Binder design against Escherichia coli TraJ

A glutamate on a helix, with an arginine one turn away and a strand edge nearby, marked the site on TraJ, the IncF plasmid conjugative transfer regulator of Escherichia coli. The starting binder was a 67-residue miniprotein whose third strand paired with that edge while its helix lay along the target's. All structures and effects described here were predicted by computation at the binding interface, and none was measured.

Target sequence: MYPMDRIQQKHARQIDLLENLTAVIQDYPNPACIRDETGKFIFCNTLFHESFLTQDQSAEKWLLSQRDFCELISVTEMEAYRNEHTHLNLVEDVFIQNRFWTISVQSFLNGHRNIILWQFYDAAHVRHKDSYNQKTIVSDDIRNIIRKGK

Starting binder: MRPPGTITITLDSDSISARVGGYRIRLRIPADADIRSVLRTMYLLAEAALRIARRREREALRRARRR

Predicted complex (target, then binder):
């Protein structure tokens, strides 16, 4: 049995995580993609291609064509990096390609660098789950929520 | 015709959500999280959603006008 040094073990774990995540999402029944910390698309699953990309369109070019989504998701990604305790950011009612989506964003540490997973859910499916568990506070002032600590 | 400037915020045991600019934004609150960081993130996302909503409004007004 050959012991690996720390650098070799770290690279092996990094490859395993990305390979495992890619394998899980390749045939996932929702559009999904993986991006690196520079915003490069590392992997786009089958449904991502079928749902959003036309022939010969890169995912990067597609994203730039979605001006409102591009702006919103960029803020979401930046905050996922900054706030390690916020693993899942959901943005609902996003209109892309004549459909409404709920989009989840998760950051994972892959070796020394983060990768980000996007998943796109049918809005009706997610909203059904949300209808059971919400308490509603109507407020124009977010500071009141902070003070109450709930 | 224009909705009021109301933001509805919903708290669950492990998440916070808001409806703003036609979006619903949901953030998880991990057990060891500083709630202020989560609310700062909510604020930034809400600002982005409002900017998008205002841009859509201006574009709709331009389309409705004739010269």
């Amino acid at each position: 049995m050959y012991p690996m040094d720390r650098i070799q073990q770290k690279h092996a774990r990094q490859i395993d995580l990305l390979e495992n995540l890619t394998a899980v999402i390749q045939d996932y029944p929702n559009p999904a993609c993986i991006r690196d910390e520079t915003g490069k698309f590392i992997f786009c699953n089958t449904l991502f291609h079928e749902s959003f990309l036309t022939q010969d369109q890169s995912a990067e070019k597609w994203l730039l064509s979605q001006r409102d989504f591009c702006e919103l998701i960029s803020v979401t990604e930046m905050e996922a990096y900054r706030n390690e305790h916020t693993h899942l950011n959901l943005v609902e009612d996003v209109f892309i390609q004549n459909r409404f989506w709920t989009i989840s964003v998760q950051s994972f540490l892959n070796g020394h660098r983060n990768i980000i997973l996007w998943q796109f859910y049918d809005a009706a499916h997610v909203r059904h789950k949300d209808s059971y568990n919400q308490k509603t506070i109507v407020s124009d002032d977010i500071r009141n929520i902070i003070r109450k600590g709930k | 015709m224009r909705p009021p400037g109301t933001i509805t915020i919903t708290l669950d045991s492990d998440s916070i959500s808001a409806r703003v600019g036609g979006y619903r934004i949901r953030l998880r609150i991990p057990a060891d999280a500083d709630i202020r960081s989560v609310l700062r993130t909510m604020y930034l996302l809400a600002e982005a959603a409002l900017r998008i909503a205002r841009r859509r409004e201006r574009e709709a007004l331009r389309r409705a006008r004739r010269r």

Mutations refer to the binder. Each variant was built on, and compared with, the parent sequence, meaning the best design up to that point.

Variant 1. I9R/S17H/L39Y. Binder I9, on the first strand, had a backbone hydrogen bond with target I137 and rested against I142. S17 had no stable contact, and L39 grazed target I146. The combination was predicted to be tolerated, and the parent was kept. The binder shifted, and none of the new residues held a contact, suggesting that the I9 patch was dispensable.

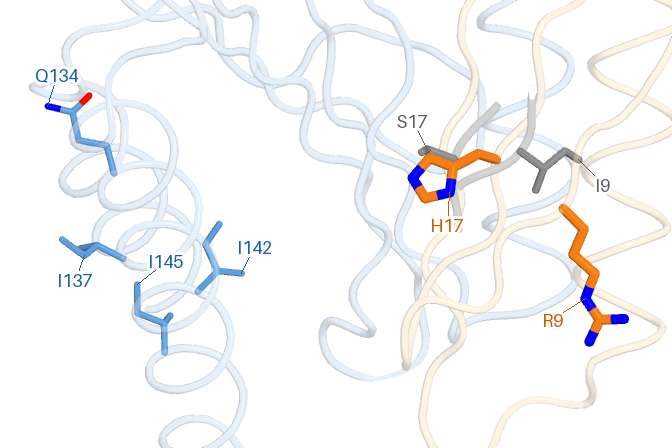
I9R and S17H near target Q134, I137, I142 and I145, with old side chains gray, new ones orange and target residues blue. These views use one predicted model apiece and draw its polar contacts as dashes; only those that persist from model to model count as bonds in the text.

Variant 2. R26S/L44T/R55M. R26 paired its backbone with target L90 on the strand edge. On the binder helix, L44 lay against target E79, and R55 formed salt bridges with D68 and E71. The variant ranked lower and was dropped. No reliable binding mode emerged. Removing the charge facing those acids was a plausible cause, though not an isolated one.

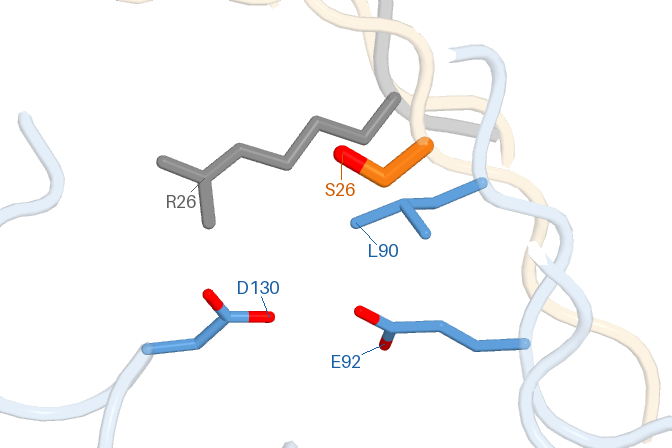
R26S, overlaid on the parent's pose, with target L90, E92 and D130.

Variant 3. P30L/R36L/S37E. Loop residue P30 brushed target H85. In the helix, R36 had no lasting contact and S37 just reached target N83. Predicted affinity was higher, and this became the parent sequence. In a shifted pose, L30 made a backbone hydrogen bond with target T86 and packed against T86, H87 and L88, while E37 paired with R82 and L36 remained unengaged. Unlike proline, leucine has a backbone NH and may have extended the strand pairing, but the mutations were not tested separately.

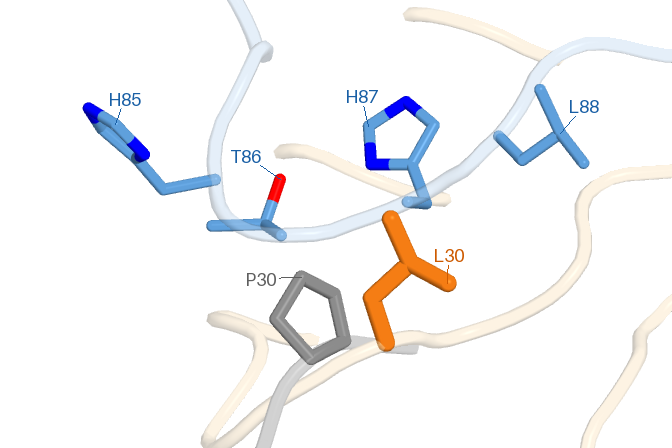
P30L beside target H85, T86, H87 and L88.

Variant 4. L44R. The leucine sat against target E79, a hydrophobic side chain facing an acid. The predicted effect was positive, and R44 was carried forward. Arginine preserved the packing and added a salt bridge with E79, which apparently outweighed its proximity to target R82.

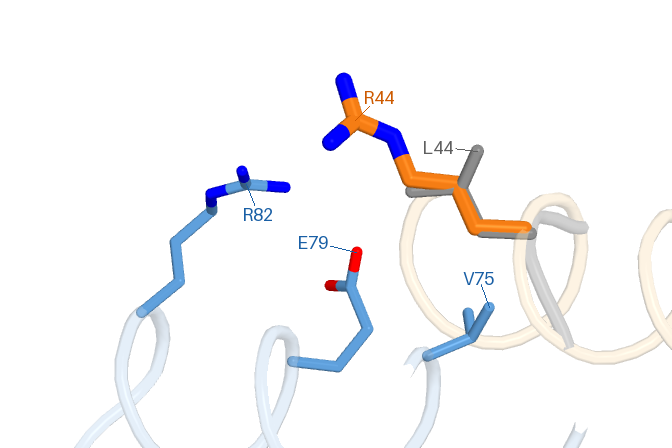
L44R with target V75, E79 and R82.

Variant 5. R40D/L45F/E59D. Along the binder helix, R40 formed a salt bridge with target E79, L45 nestled against V75 and T76, and E59 paired with R67. The set was predicted to be severely damaging and was discarded. The binder could not be placed with confidence. An acid near E79, a bulky ring between the helices or a shorter reach toward R67 could each have contributed.

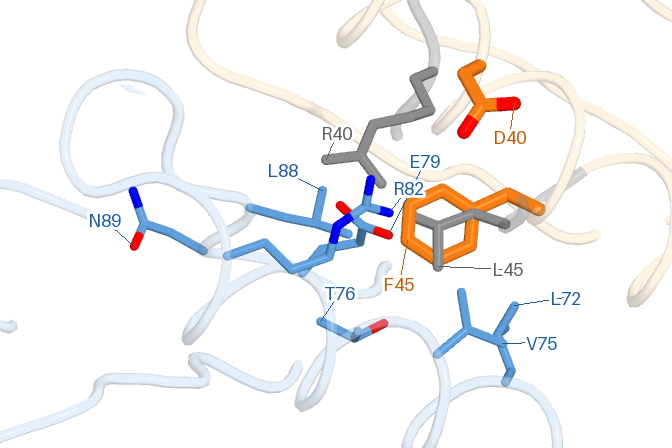
L45F and R40D among target L72, V75, T76, E79, R82, L88 and N89.

Variant 6. E37N/L45Y/E59D. E37 by now only skimmed target N83 and H87, while L45 contacted V75 and T76 and E59 bridged to R67. This was a much poorer predicted binder, so the parent stood. Its placement was again uncertain. Variants 5 and 6 shared both an aromatic residue at 45 and E59D, leaving either as a suspect.

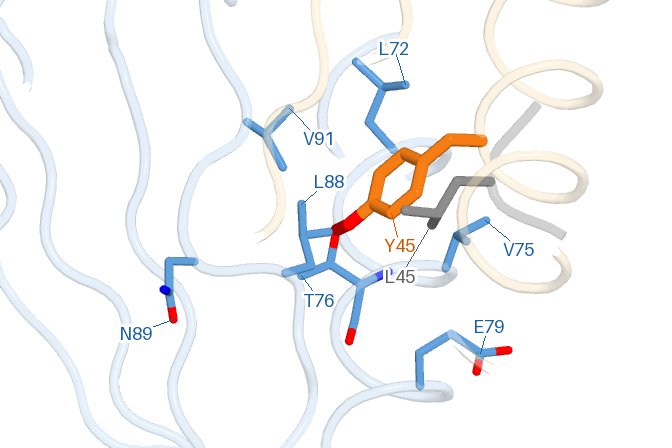
L45Y among target L72, V75, T76, E79, L88, N89 and V91.

Variant 7. I29N/R40K/L45H. Strand residue I29 lightly touched target T86 and H87, R40 paired with E79, and L45 leaned on V75 and T76. The variant ranked far lower and was set aside. No dependable complex was predicted, although E59 was intact and position 40 stayed positive. This strengthened the inference that rings fit poorly at 45, though I29N might also have disturbed the strand.

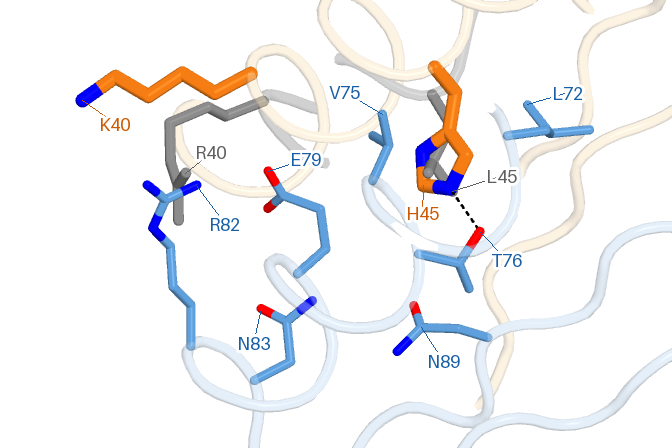
L45H and R40K with target L72, V75, T76, E79, R82, N83 and N89.

Variant 8. L27S/V38L/R44K. L27 packed against target H87 and N89, V38 against H87, and R44 held its salt bridge with E79. Predicted affinity was much lower, and the parent was retained. S27 hydrogen-bonded to N89 but lost the leucine's packing, L38 still met H87, and K44 touched E79 without a salt bridge. Both losses probably mattered, and positive charge at 44 did not guarantee an ion pair.

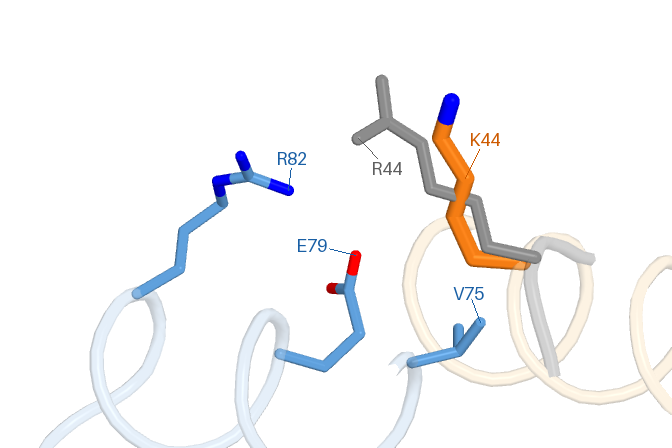
R44K with target V75, E79 and R82.

Variant 9. L30P/E37S/R44E. L30 covered target H85 to H87 and bonded to the T86 backbone, E37 grazed N83 and H87, and R44 paired with E79. The predicted effect was strongly negative, and the variant was rejected. It had no well-defined pose. Restoring proline probably undid the loop contact, while E44 would have set one acid against another.

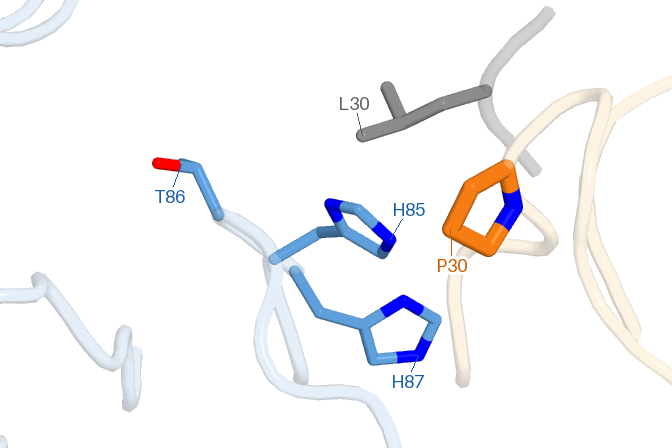
L30P beside target H85, T86 and H87.

Variant 10. E59Y. Toward the end of the binder helix, the glutamate formed a salt bridge with target R67. The mutation was predicted to be highly damaging, and E59 stayed. Tyrosine hardly reached R67, suggesting that this peripheral ion pair was an important anchor.

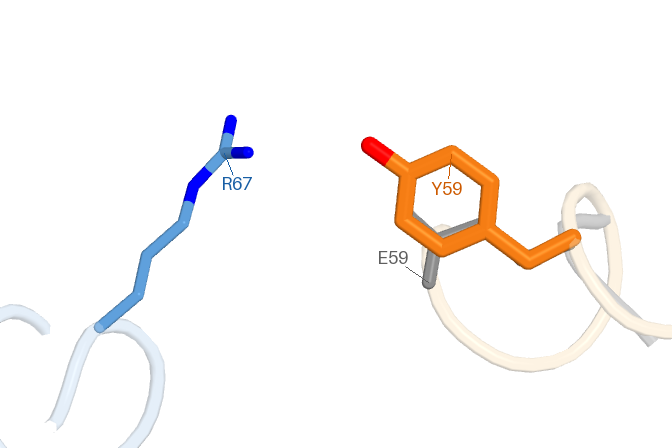
E59Y with target R67.

Variant 11. S15Q. This serine on the second strand had no persistent contact with the target. The variant ranked higher and became the parent sequence. Q15 made no steady contact either, so the contacts did not explain the gain.

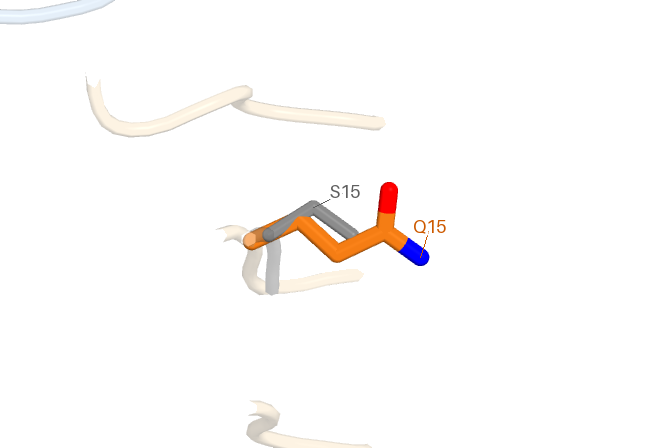
S15Q, with no target residue near enough to be drawn.

Variant 12. R55D. The arginine bridged target D68 and E71 while lying against the like-charged R67. The result was a far poorer predicted binder and was not kept. No trustworthy pose remained. Aspartate was probably repelled by the acids, and together with R55M in variant 2 this pointed to a need for positive charge here.

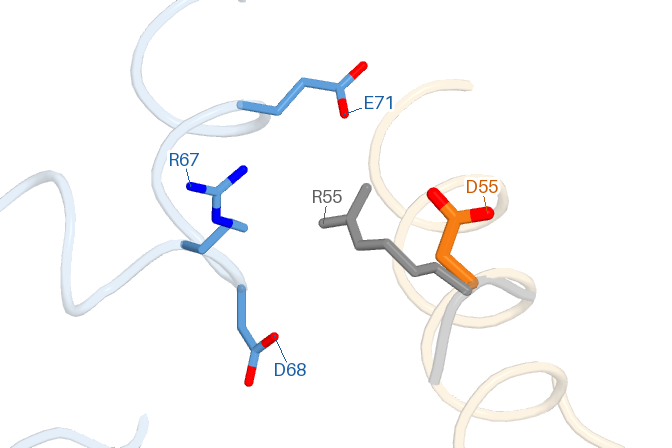
R55D with target R67, D68 and E71.

Variant 13. R51H. One helical turn before R55, this arginine formed a salt bridge with target E71. Predicted affinity was essentially unchanged, and the parent remained. Histidine hydrogen-bonded to E71 instead, so a polar partner seemed sufficient at this position.

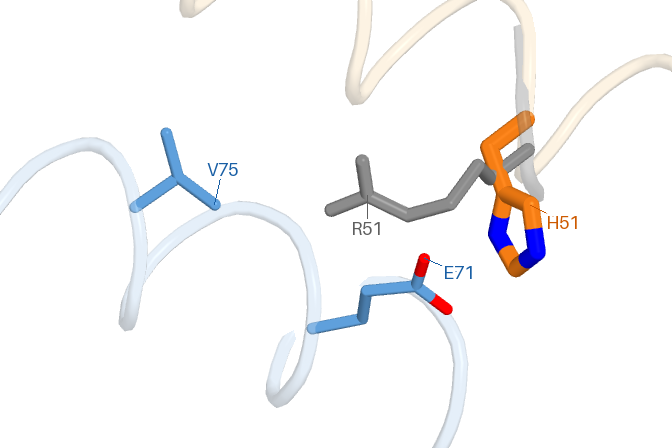
R51H with target E71 and V75.

Variant 14. R28L/L30Y/A49R. R28 and L30 made backbone hydrogen bonds with target L88 and T86, respectively, and helix residue A49 barely reached L72. The predicted effect was sharply negative, and none of the mutations was adopted. The binding mode was unresolved. Arginine may have crowded the space between the helices, or tyrosine the loop, but the causes could not be separated.

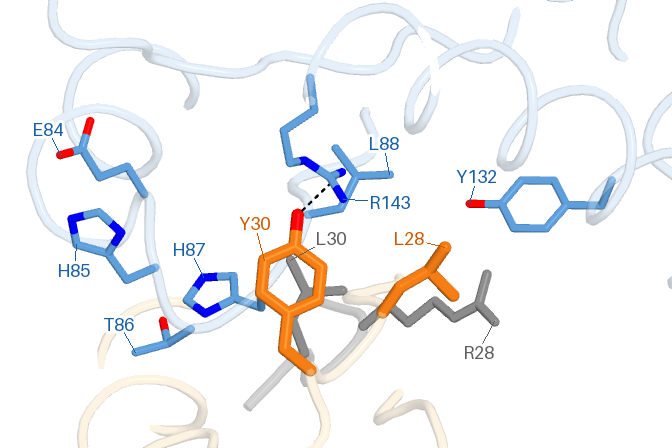
L30Y and R28L with target E84, H85, T86, H87, L88, Y132 and R143.

Variant 15. L11I/T41S/L45Q. L11 had no stable contact in this parent. T41 hydrogen-bonded to target E79, N83 and H87, and L45 packed against V75 and T76. The combination was predicted to be strongly advantageous and became the parent sequence. I11 stayed unengaged, and S41 kept the bonds to E79 and H87. Q45 hydrogen-bonded to T76 and N89 and packed against T76 and E79. Its slender, flexible side chain plausibly satisfied polar groups on both the target helix and strand, which leucine could not, although it was not tested alone.

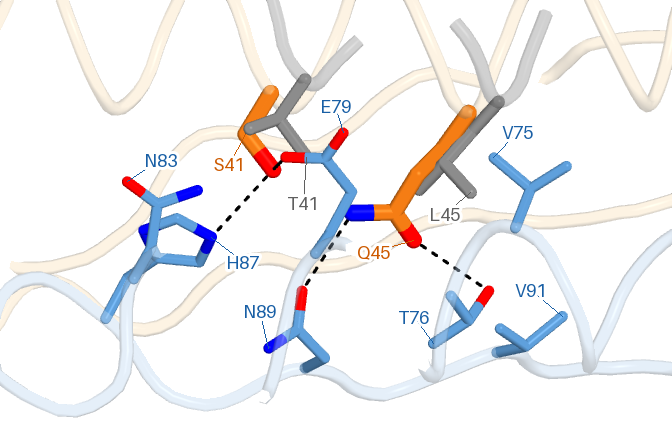
L45Q and T41S with target V75, T76, E79, N83, H87, N89 and V91.

Variant 16. D14Q. This loop aspartate had no sustained target contact. The variant ranked about level with the parent, which was kept. Glutamine was equally unengaged, consistent with a position outside the interface.

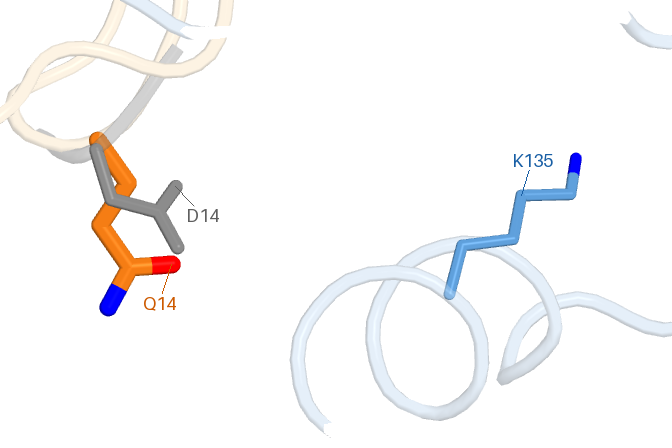
D14Q near target K135.

Variant 17. A33V/Q45L/R51H. Loop residue A33 rested on target T86, Q45 bonded to T76 and N89, and R51 paired with E71. Predicted affinity was lower, and the variant was dropped. V33 still touched T86 and H51 hydrogen-bonded to E71. L45 packed against V75, T76 and E79 without the hydrogen bonds, and some binder packing on H85, H87 and L88 disappeared. Since R51H had been neutral earlier, losing glutamine was the likeliest cause, though A33V could not be excluded.

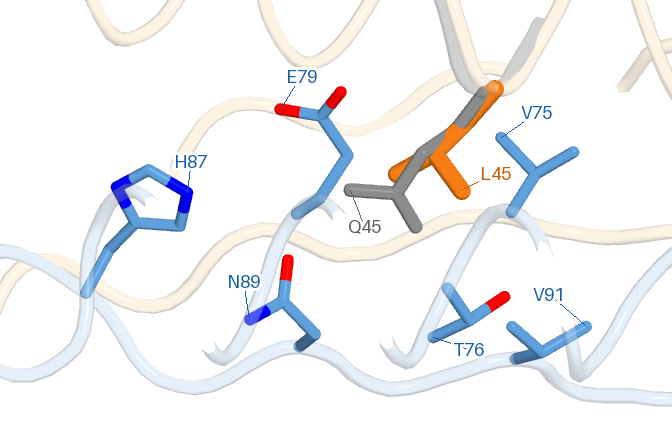
Q45L with target V75, T76, E79, H87, N89 and V91.

Variant 15 was the best design overall. It carried L11I/S15Q/P30L/R36L/S37E/T41S/L44R/L45Q and ranked far above the start, with a confidently predicted interface.

Final binder: MRPPGTITITIDSDQISARVGGYRIRLRILADADILEVLRSMYRQAEAALRIARRREREALRRARRR

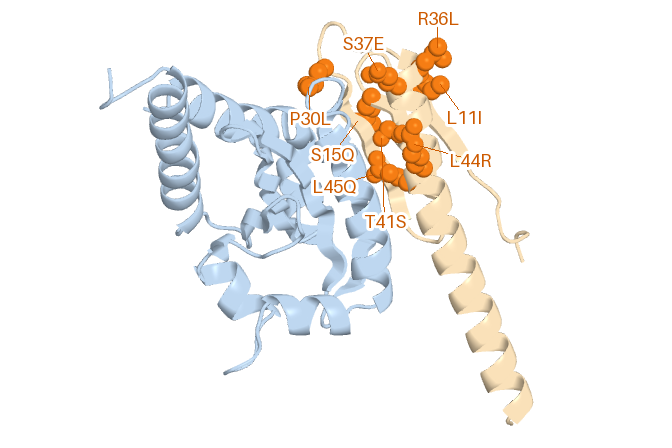
The final complex, with the target pale blue, the binder pale orange and side chains that differ from the start as orange spheres.

The predictions favored a binder that engaged both the strand edge and the neighboring helix of TraJ. Binder R24, R26, R28 and L30 paired their backbones with target E92, L90, L88 and T86. Hydrophobic packing came from binder L27 and L30 around target H87, and from Y23 and I52 around target L72, although Y23 and I52 were never varied.

Around target E79, the favored arrangement was arginine at binder 44, a small hydroxyl residue at 41, and glutamine at 45 linking target T76 and N89. Farther along, charges were best matched, with binder R55 facing target D68 and E71 and binder E59 facing R67, while position 51 accepted arginine or histidine. The predictions argued against aspartate at 55 and tyrosine at 59. On evidence from combined mutations only, they also disfavored rings at 45, acids facing E79, proline at 30 and serine at 27.